Antibody Fv variants against a Micrococcales DUF2188 domain-containing protein

Target, the DUF2188 domain-containing protein (possibly a single domain of it): MPNYNVYKRGDEWVGERDDATRVSVIASTQAEAYDATRGILARQGGGEISLHGRDGAIRDKNTIAPGNDPRNIKG

Starting Fv, numbered sequentially along each chain: VH: QVQLVQSGAEVKKPGSSVKVSCKASGYGVKSYNASWVRQAPGQGLEYLGYIAIKFGVTNYNDKFKGRVTITADKSTSTAYMELSSLRSEDTAVYYCARTVGGKDNDFKQVWGQGTMVTVSS VL: DVVMTQSPLSLPVTLGQPASISCRSSQSVLDDFGFNDFYWFQQRPGQSPRRLIYKGSTRESGVPDRFSGSGSGTDFTLKISRVEAEDVGVYYCMQVNHTPPTFGQGTKLEIK

Structure prediction before any mutation:
């Protein structure tokens, strides 16, 4: 099961898979990075997103359902 | 059970550097971030920055960006904070903190015991 | 930087009585998801800080239910329903919605 992280990098927010060598998402806001990462993960058959806070704490871990790209599905 | 153990107290001269370590034990901790906070004697708390250990990405408080370096050694589960060009106002207890997580937002934050750094001429 | 202002700064309380601490943020700490990026900490004498509350109102695992957080946006309150001797210490609020994260100046709770 893929596990993605949404975290701050400099002035940007990124989405990156645990085992990847490069980021999959770059956005200017946390919400934009999260939404794009959720869409990627849903298309890949679902998995988990860890949302990092600005202080470095993990704020949320959300399970993403597979099969579509719904902006309004709760994770 | 997770514990964070920091290196011992240090006495430093102005203009020198200090490097504080923070070792996690009791689980594999490579996947979580390490944050650093300081507290001058009789004062409140001040945030320094963190490292996302998995990715090697750092985020610093701009107040310290030119003087603070946060690193990690994944093989030893140890995070480091180095503060350079020390001044007397850098005298403080330095804390590391990590989030350790369960499912369904059952997260908890764990703090090291603190490392006193005294800067005196 | 976002300024976090606590009130009161010193809080003497009789054992068994309630205590209430306020924190005001100079900017809203609501994130894009509608959650408050806001913590409460306790620091007992001689100890490291301990997080009590995150997201403004969610108790950390292992924190007694006599501690509760409320508020949203800019105004937050920590309540202790019945103060115990072990509650002595300094309480800090913290916002994590704006860079850099910032703390309030602290509220010293004492038993009188």
């Amino acid at each position: 099961m893929p596990n993605y992280n949404v975290y701050k990098r400099g002035d940007e927010w990124v989405g990156e898979r645990d085992d990847a060598t490069r980021v999959s998402v770059i956005a200017s806001t946390q919400a934009e990075a999260y939404d794009a990462t959720r869409g990627i993960l849903a298309r890949q058959g679902g998995g988990e997103i860890s949302l990092h806070g600005r202080d470095g704490a993990i704020r949320d871990k959300n399970t993403i359902a597979p099969g579509n790209d719904p902006r309004n599905i709760k994770g | 059970q997770v514990q964070l153990v920091q290196s011992g107290a240090e006495v430093k001269k102005p203009g020198s550097s200090v490097k504080v370590s923070c070792k996690a034990s009791g689980y594999g901790v490579k996947s979580y971030n390490a944050s650093w906070v300081r507290q001058a004697p009789g004062q409140g708390l001040e945030y320094l920055g963190y490292i996302a250990i998995k990715f090697g990405v750092t985020n610093y408080n701009d107040k310290f960006k030119g003087r603070v370096t946060i690193t990690a050694d994944k093989s030893t589960s140890t995070a480091y904070m180095e503060l350079s060009s020390l001044r007397s106002e850098d005298t403080a207890v330095y804390y590391c903190a990590r989030t350790v997580g369960g499912k369904d937002n059952d997260f908890k934050q764990v703090w090291g015991q603190g490392t006193m750094v005294t800067v005196s001429s | 930087d976002v300024v976090m202002t606590q009130s009161p700064l010193s809080l003497p309380v009789t054992l068994g009585q309630p205590a209430s601490i306020s924190c005001r943020s100079s900017q809203s700490v609501l994130d894009d998801f509608g959650f408050n990026d806001f913590y409460w900490f306790q620091q007992r004498p001689g100890q490291s800080p301990r997080r009590l509350i995150y997201k403004g109102s969610t108790r950390e695992s292992g924190v007694p239910d006599r501690f509760s957080g409320s508020g949203s946006g800019t105004d937050f309150t920590l309540k202790i329903s019945r103060v115990e001797a072990e509650d002595v210490g300094v309480y800090y609020c913290m916002q994590v919605n704006h860079t850099p994260p910032t703390f309030g100046q602290g509220t010293k709770l004492e038993i009188k």

All structures here were modeled, and all binding outcomes were predicted from them rather than measured.

1. With the starting design as the baseline, VH Thr99Ile sharply lowered predicted affinity and was dropped. The CDR-H3 threonine had rested against target Ile58. Isoleucine is bulkier and has no hydroxyl, so it may have fitted poorly, but this candidate gave no reliable model of the complex to show why.

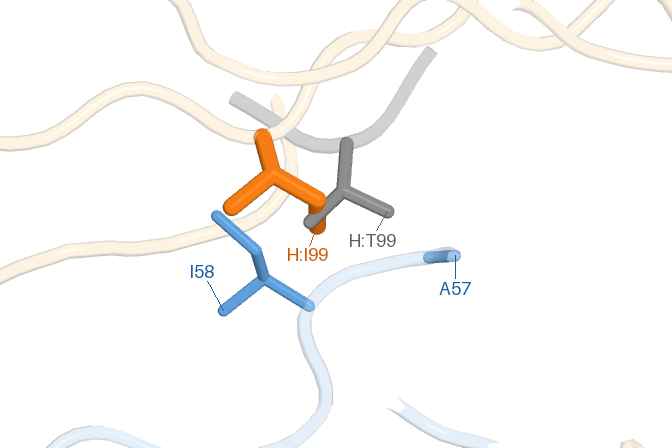
VH Thr99Ile with target Ala57 and Ile58; close-ups show the old side chain in gray, the new one in orange and target residues in blue. In every panel, a dashed line is a polar contact in that particular model; the text counts only contacts that most of the models share.

2. For predicted binding, VH Asn33Asp was harmful and was not kept. In CDR-H1, the asparagine had hydrogen-bonded to target His52 and the backbone of target Gly56. The candidate could not be placed with confidence, though a negative charge was plausibly unwelcome beside the loop carrying target Asp55.

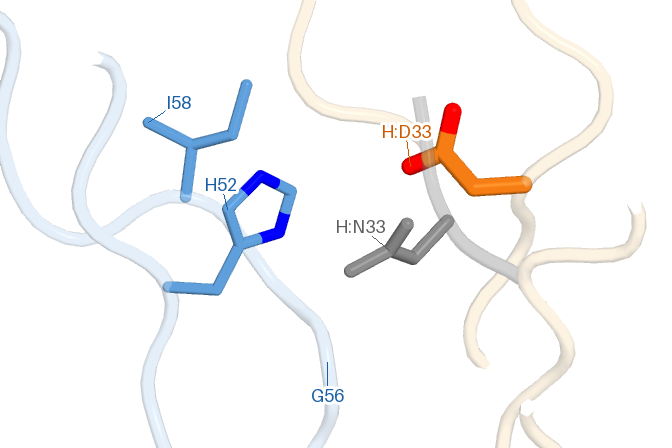
VH Asn33Asp with target His52, Gly56 and Ile58.

3. The computed effect of VH Asn105Tyr on binding was strongly unfavorable, so asparagine stayed. This CDR-H3 residue had made a hydrogen bond to the backbone of target Lys61. A large, rigid ring may not have fitted there, but the candidate's binding geometry was too uncertain to confirm that.

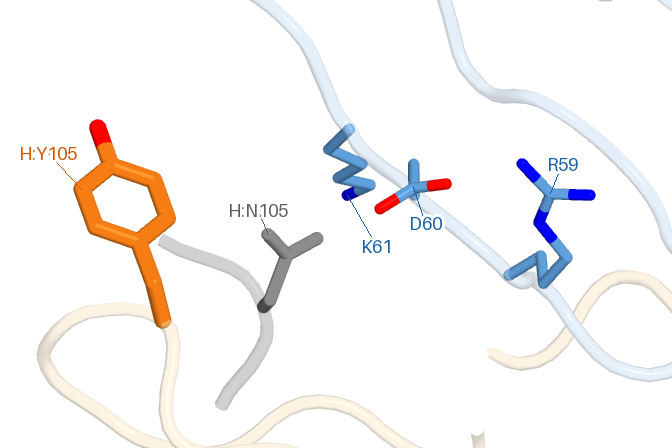
VH Asn105Tyr, laid onto the earlier design's pose, with target Arg59, Asp60 and Lys61.

4. For VH Ala52Met, predicted affinity rose, and the candidate became the best design so far. The CDR-H2 alanine had made no lasting contact, whereas methionine reached target Tyr7, His52 and Gly56. Its long, flexible, nonpolar side chain probably filled space beside the two rings. Hydrogen bonds shifted too: VH Tyr32 and Asn33 lost theirs, while VH Tyr50, VH Asn59 and VL Lys55 gained bonds to the target backbone.

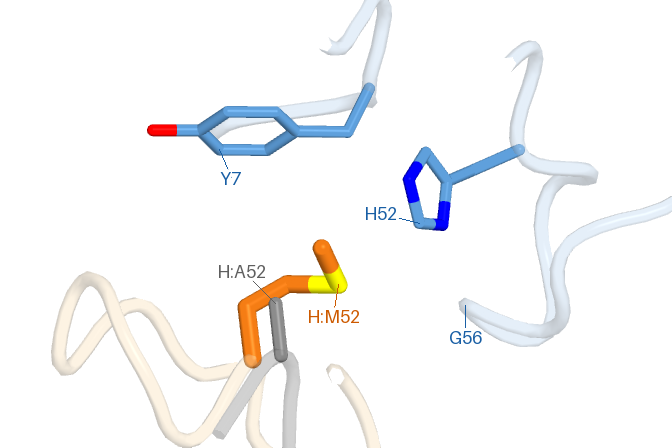
VH Ala52Met with target Tyr7, His52 and Gly56.

5. The VL Val96Asp candidate was a drop, predicted to bind worse than the best design so far. The CDR-L3 valine had lain against target Asp55. Aspartate added hydrogen bonds to the backbone of target Arg54 and Asp55, but brought two negative charges together, and VL Tyr39 lost its bond to target Asp55. Repulsion probably outweighed the new bonds.

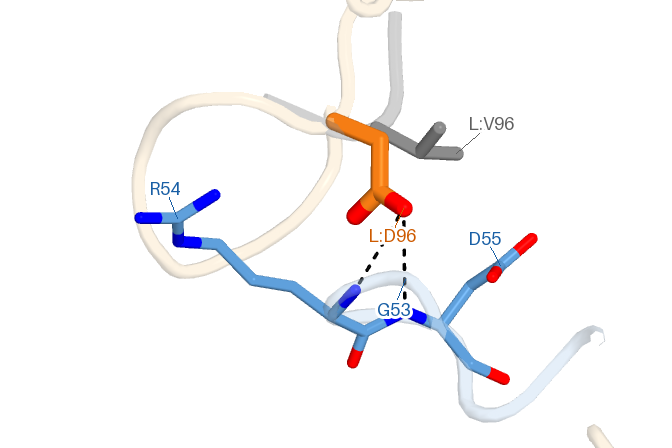
VL Val96Asp with target Gly53, Arg54 and Asp55.

6. With VH Phe55Arg, modeled binding got worse, and the swap was discarded. The CDR-H2 phenylalanine had covered Asn5, Tyr7 and Glu16 on the target's strands. Arginine formed a salt bridge with target Glu16 and reached target Thr21, Arg22 and Val23, leaving Asn5 and Tyr7 behind. The charge pair apparently could not replace a flat ring on that surface.

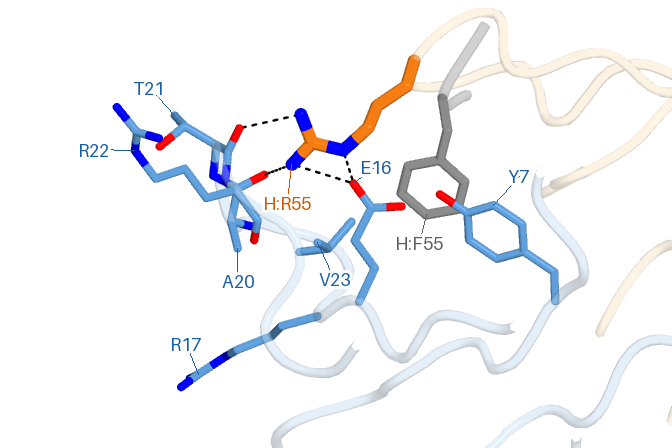
VH Phe55Arg with target Tyr7, Glu16, Thr21, Arg22 and Val23.

7. Against the best design so far, VH Phe107Glu lowered predicted affinity and was set aside. The CDR-H3 phenylalanine had spanned target Ile58, Arg59 and Asp60, of which glutamate touched only Ile58. Reduced packing was the likely cost, perhaps compounded by an acid near target Asp60.

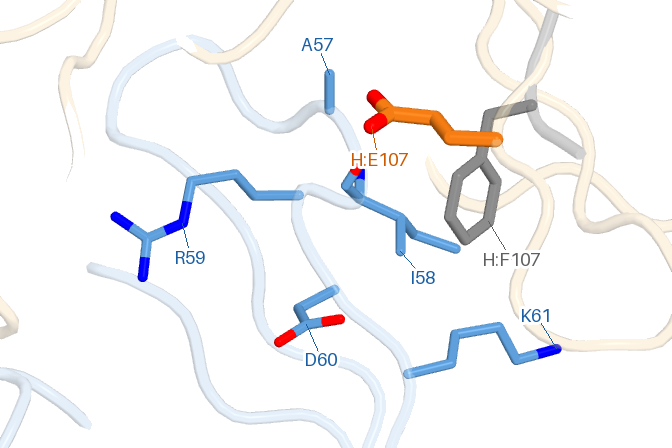
VH Phe107Glu with target Ala57 through Lys61.

8. The more conservative VH Phe107Tyr also harmed predicted binding, and phenylalanine was retained. Tyrosine contacted target Ile58 and Lys61 but no longer Arg59 or Asp60. Both swaps here also cost VL Lys55 its hydrogen bond to the backbone of target Arg59. Together they suggested that this position suited a ring without a polar tip.

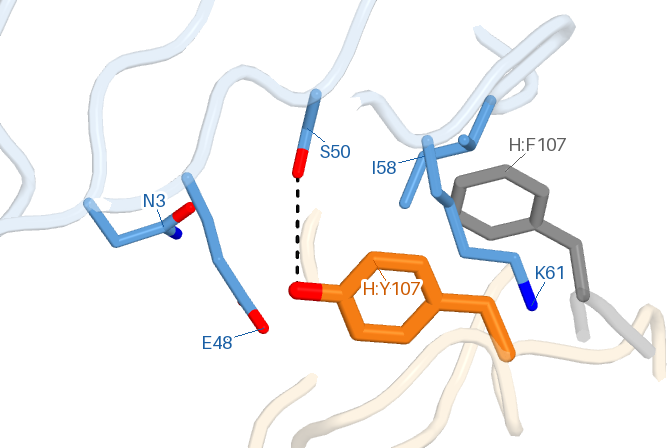
VH Phe107Tyr, with the old binder laid onto the new pose, beside target Asn3, Glu48, Ser50, Ile58 and Lys61.

9. The predicted effect of VH Tyr32Arg on binding was unfavorable, and it was not carried forward. In the best design so far, this CDR-H1 tyrosine hydrogen-bonded to target Asp18 and leaned on target His52 and Ile58. Arginine made a salt bridge with target Asp18 and a hydrogen bond to target Ser50. However, it gave up the ring's packing and sat near the positive target Lys61, either of which could explain the decline.

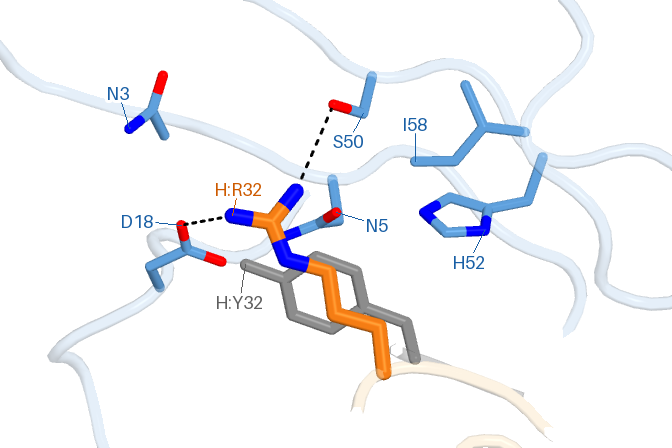
VH Tyr32Arg with target Asp18, Ser50, His52 and Ile58.

10. For VH Phe55His, expected affinity fell relative to the best design so far, which stayed unchanged. Histidine kept contact with target Tyr7 and Glu16 and hydrogen-bonded to the latter, but did not reach target Asn5. VH Asn59 also lost its bonds to the target backbone. As with arginine, a polar link to Glu16 seemed worth less than the broad nonpolar face of phenylalanine.

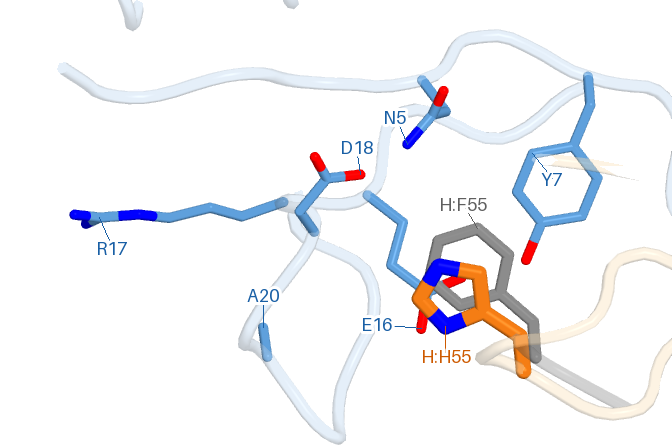
VH Phe55His with target Asn5, Tyr7 and Glu16.

11. VH Asn105Lys brought no real gain or loss in predicted binding and was not adopted. The hydrogen bond to the backbone of target Lys61 gave way to a salt bridge with target Asp60 and a hydrogen bond to target Asn62. The exchange appeared about even, suggesting that a flexible polar chain could adapt where tyrosine could not.

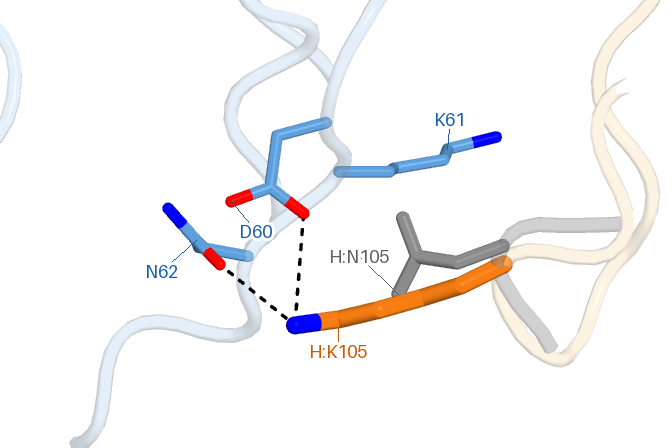
VH Asn105Lys with target Asp60, Lys61 and Asn62.

12. With VH Lys54Asn, modeled binding stayed about where it was, so lysine remained. The CDR-H2 lysine had lain against target Asp18, which the shorter asparagine only grazed. VH Ser35, Tyr47 and Tyr50 lost hydrogen bonds to the target backbone, while VH Asn33 and VL Asp32 gained packing. The lysine contact either mattered little or was compensated for.

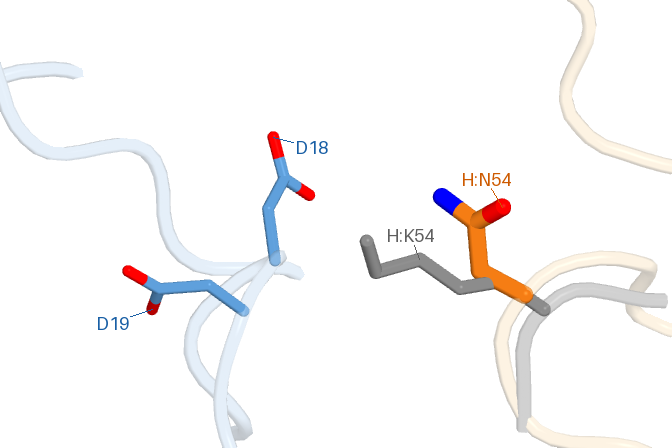
VH Lys54Asn with target Asp18 and Asp19.

13. Compared with the best design so far, VL Pro101Arg greatly lowered predicted affinity and was rejected. The CDR-L3 proline had only brushed target Asp55. Arginine might have paired with that acid, but it might also have been repelled by the adjacent target Arg54. No dependable model of the complex emerged, leaving the cause open.

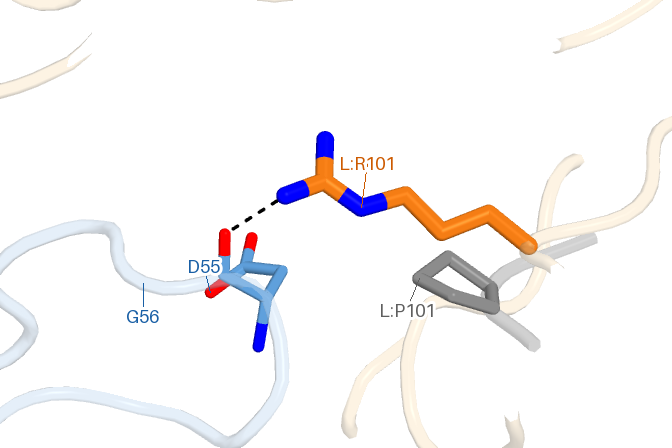
VL Pro101Arg with target Asp55 and Gly56.

14. For predicted binding, VL Pro101Phe was highly beneficial, and it joined VH Met52 in the best design so far. Where proline had scarcely reached the target, phenylalanine pressed against its Arg54 and Asp55, probably filling a gap without adding charge. VH Tyr50 moved its hydrogen bond from the backbone of target Lys8 to that of Arg54. The gain came even though VH Ser35 and Tyr47 lost their bonds to the backbone of target Asp55.

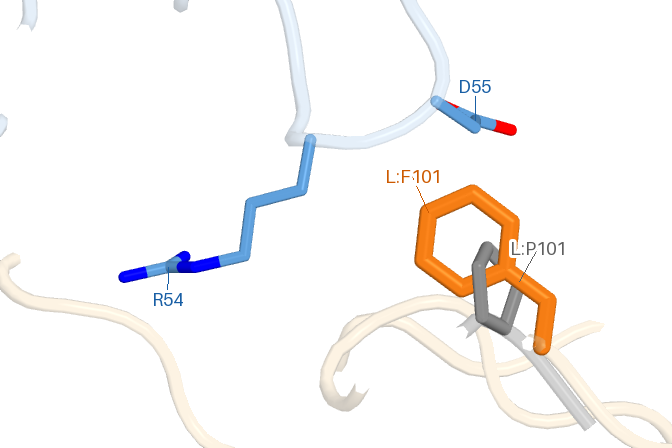
VL Pro101Phe with target Arg54 and Asp55.

15. The computed effect of VH Tyr32Phe on binding was essentially null, and tyrosine stayed. In this background both rings sat against target Ile58, so the hydroxyl seemed dispensable. Taken with the arginine candidate, this pointed to the uncharged ring as the useful part of the residue.

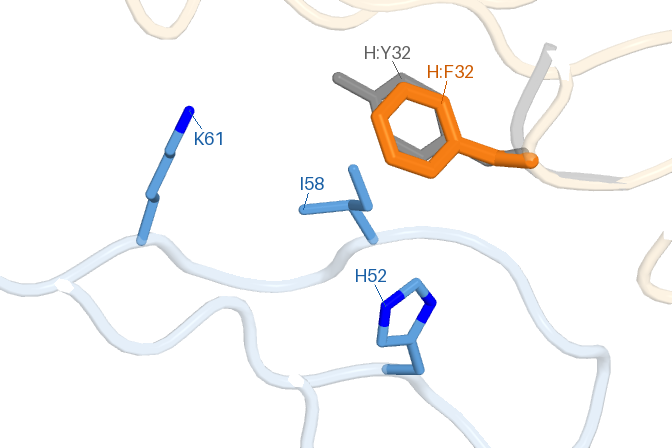
VH Tyr32Phe with target His52, Ile58 and Lys61.

16. For VH Gly101Glu, predicted affinity rose above that of the best design so far, and the swap was kept. The CDR-H3 glycine had made no stable contact. Glutamate lay alongside target Lys61 and formed a salt bridge with it, while VH Lys54 gained a hydrogen bond to the backbone of target Asp18. The charge pair probably helped because no existing side-chain packing was sacrificed for it, although VH Lys30 now sat near the like-charged target Lys61.

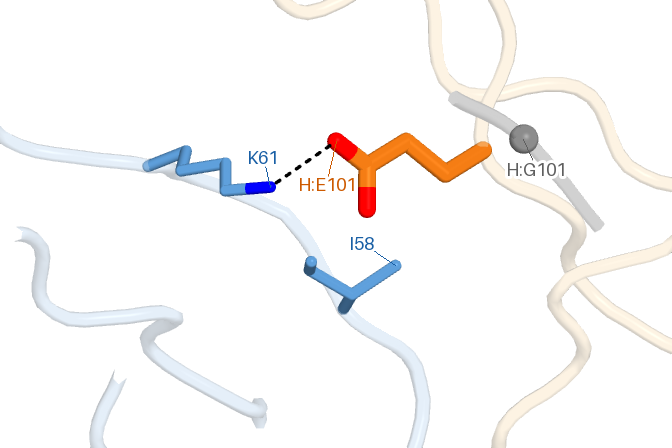
VH Gly101Glu with target Ile58 and Lys61.

The best design overall was VH Ala52Met + VH Gly101Glu + VL Pro101Phe. It was predicted to bind far better than the start, and its interface was modeled with confidence.

Final Fv: VH: QVQLVQSGAEVKKPGSSVKVSCKASGYGVKSYNASWVRQAPGQGLEYLGYIMIKFGVTNYNDKFKGRVTITADKSTSTAYMELSSLRSEDTAVYYCARTVEGKDNDFKQVWGQGTMVTVSS VL: DVVMTQSPLSLPVTLGQPASISCRSSQSVLDDFGFNDFYWFQQRPGQSPRRLIYKGSTRESGVPDRFSGSGSGTDFTLKISRVEAEDVGVYYCMQVNHTPFTFGQGTKLEIK

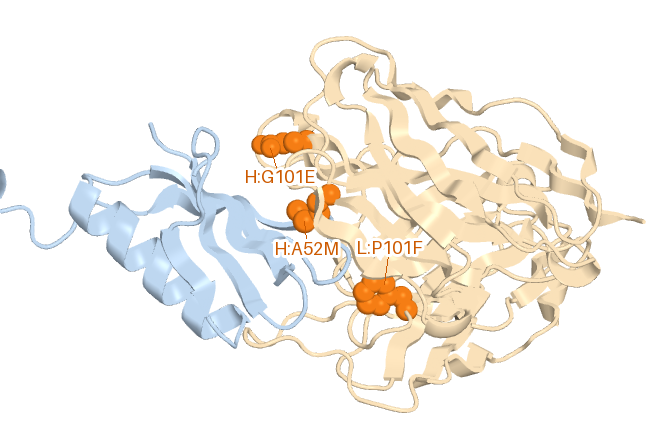
The whole final complex, with the target in pale blue, the binder in pale orange and the side chains that differ from the start as orange spheres.

The predictions favored a binder that surrounded the target's Arg54 to Ile58 loop and covered the nearby strands with large, uncharged side chains. These were methionine at VH 52 against target Tyr7, His52 and Gly56, and phenylalanine at VL 101 against target Arg54 and Asp55. Phenylalanine was also preferred at VH 55 and VH 107, and either tyrosine or phenylalanine served at VH 32.

Charge was favored where it added a contact, as with glutamate at VH 101 opposite target Lys61. The final model also paired the CDR-L1 aspartates with target Arg54 and Arg59, and VL Lys55 with target Asp60, though no swap tested these. Asparagine and lysine were about equally acceptable at VH 54 and VH 105.

The predictions argued against trading the rings at VH 32, 55 or 107 for more polar or charged side chains, even when a salt bridge resulted. They also disfavored acids at VL 96 and VH 33, near the loop carrying target Asp55. The largest predicted losses came from isoleucine at VH 99, tyrosine at VH 105 and arginine at VL 101.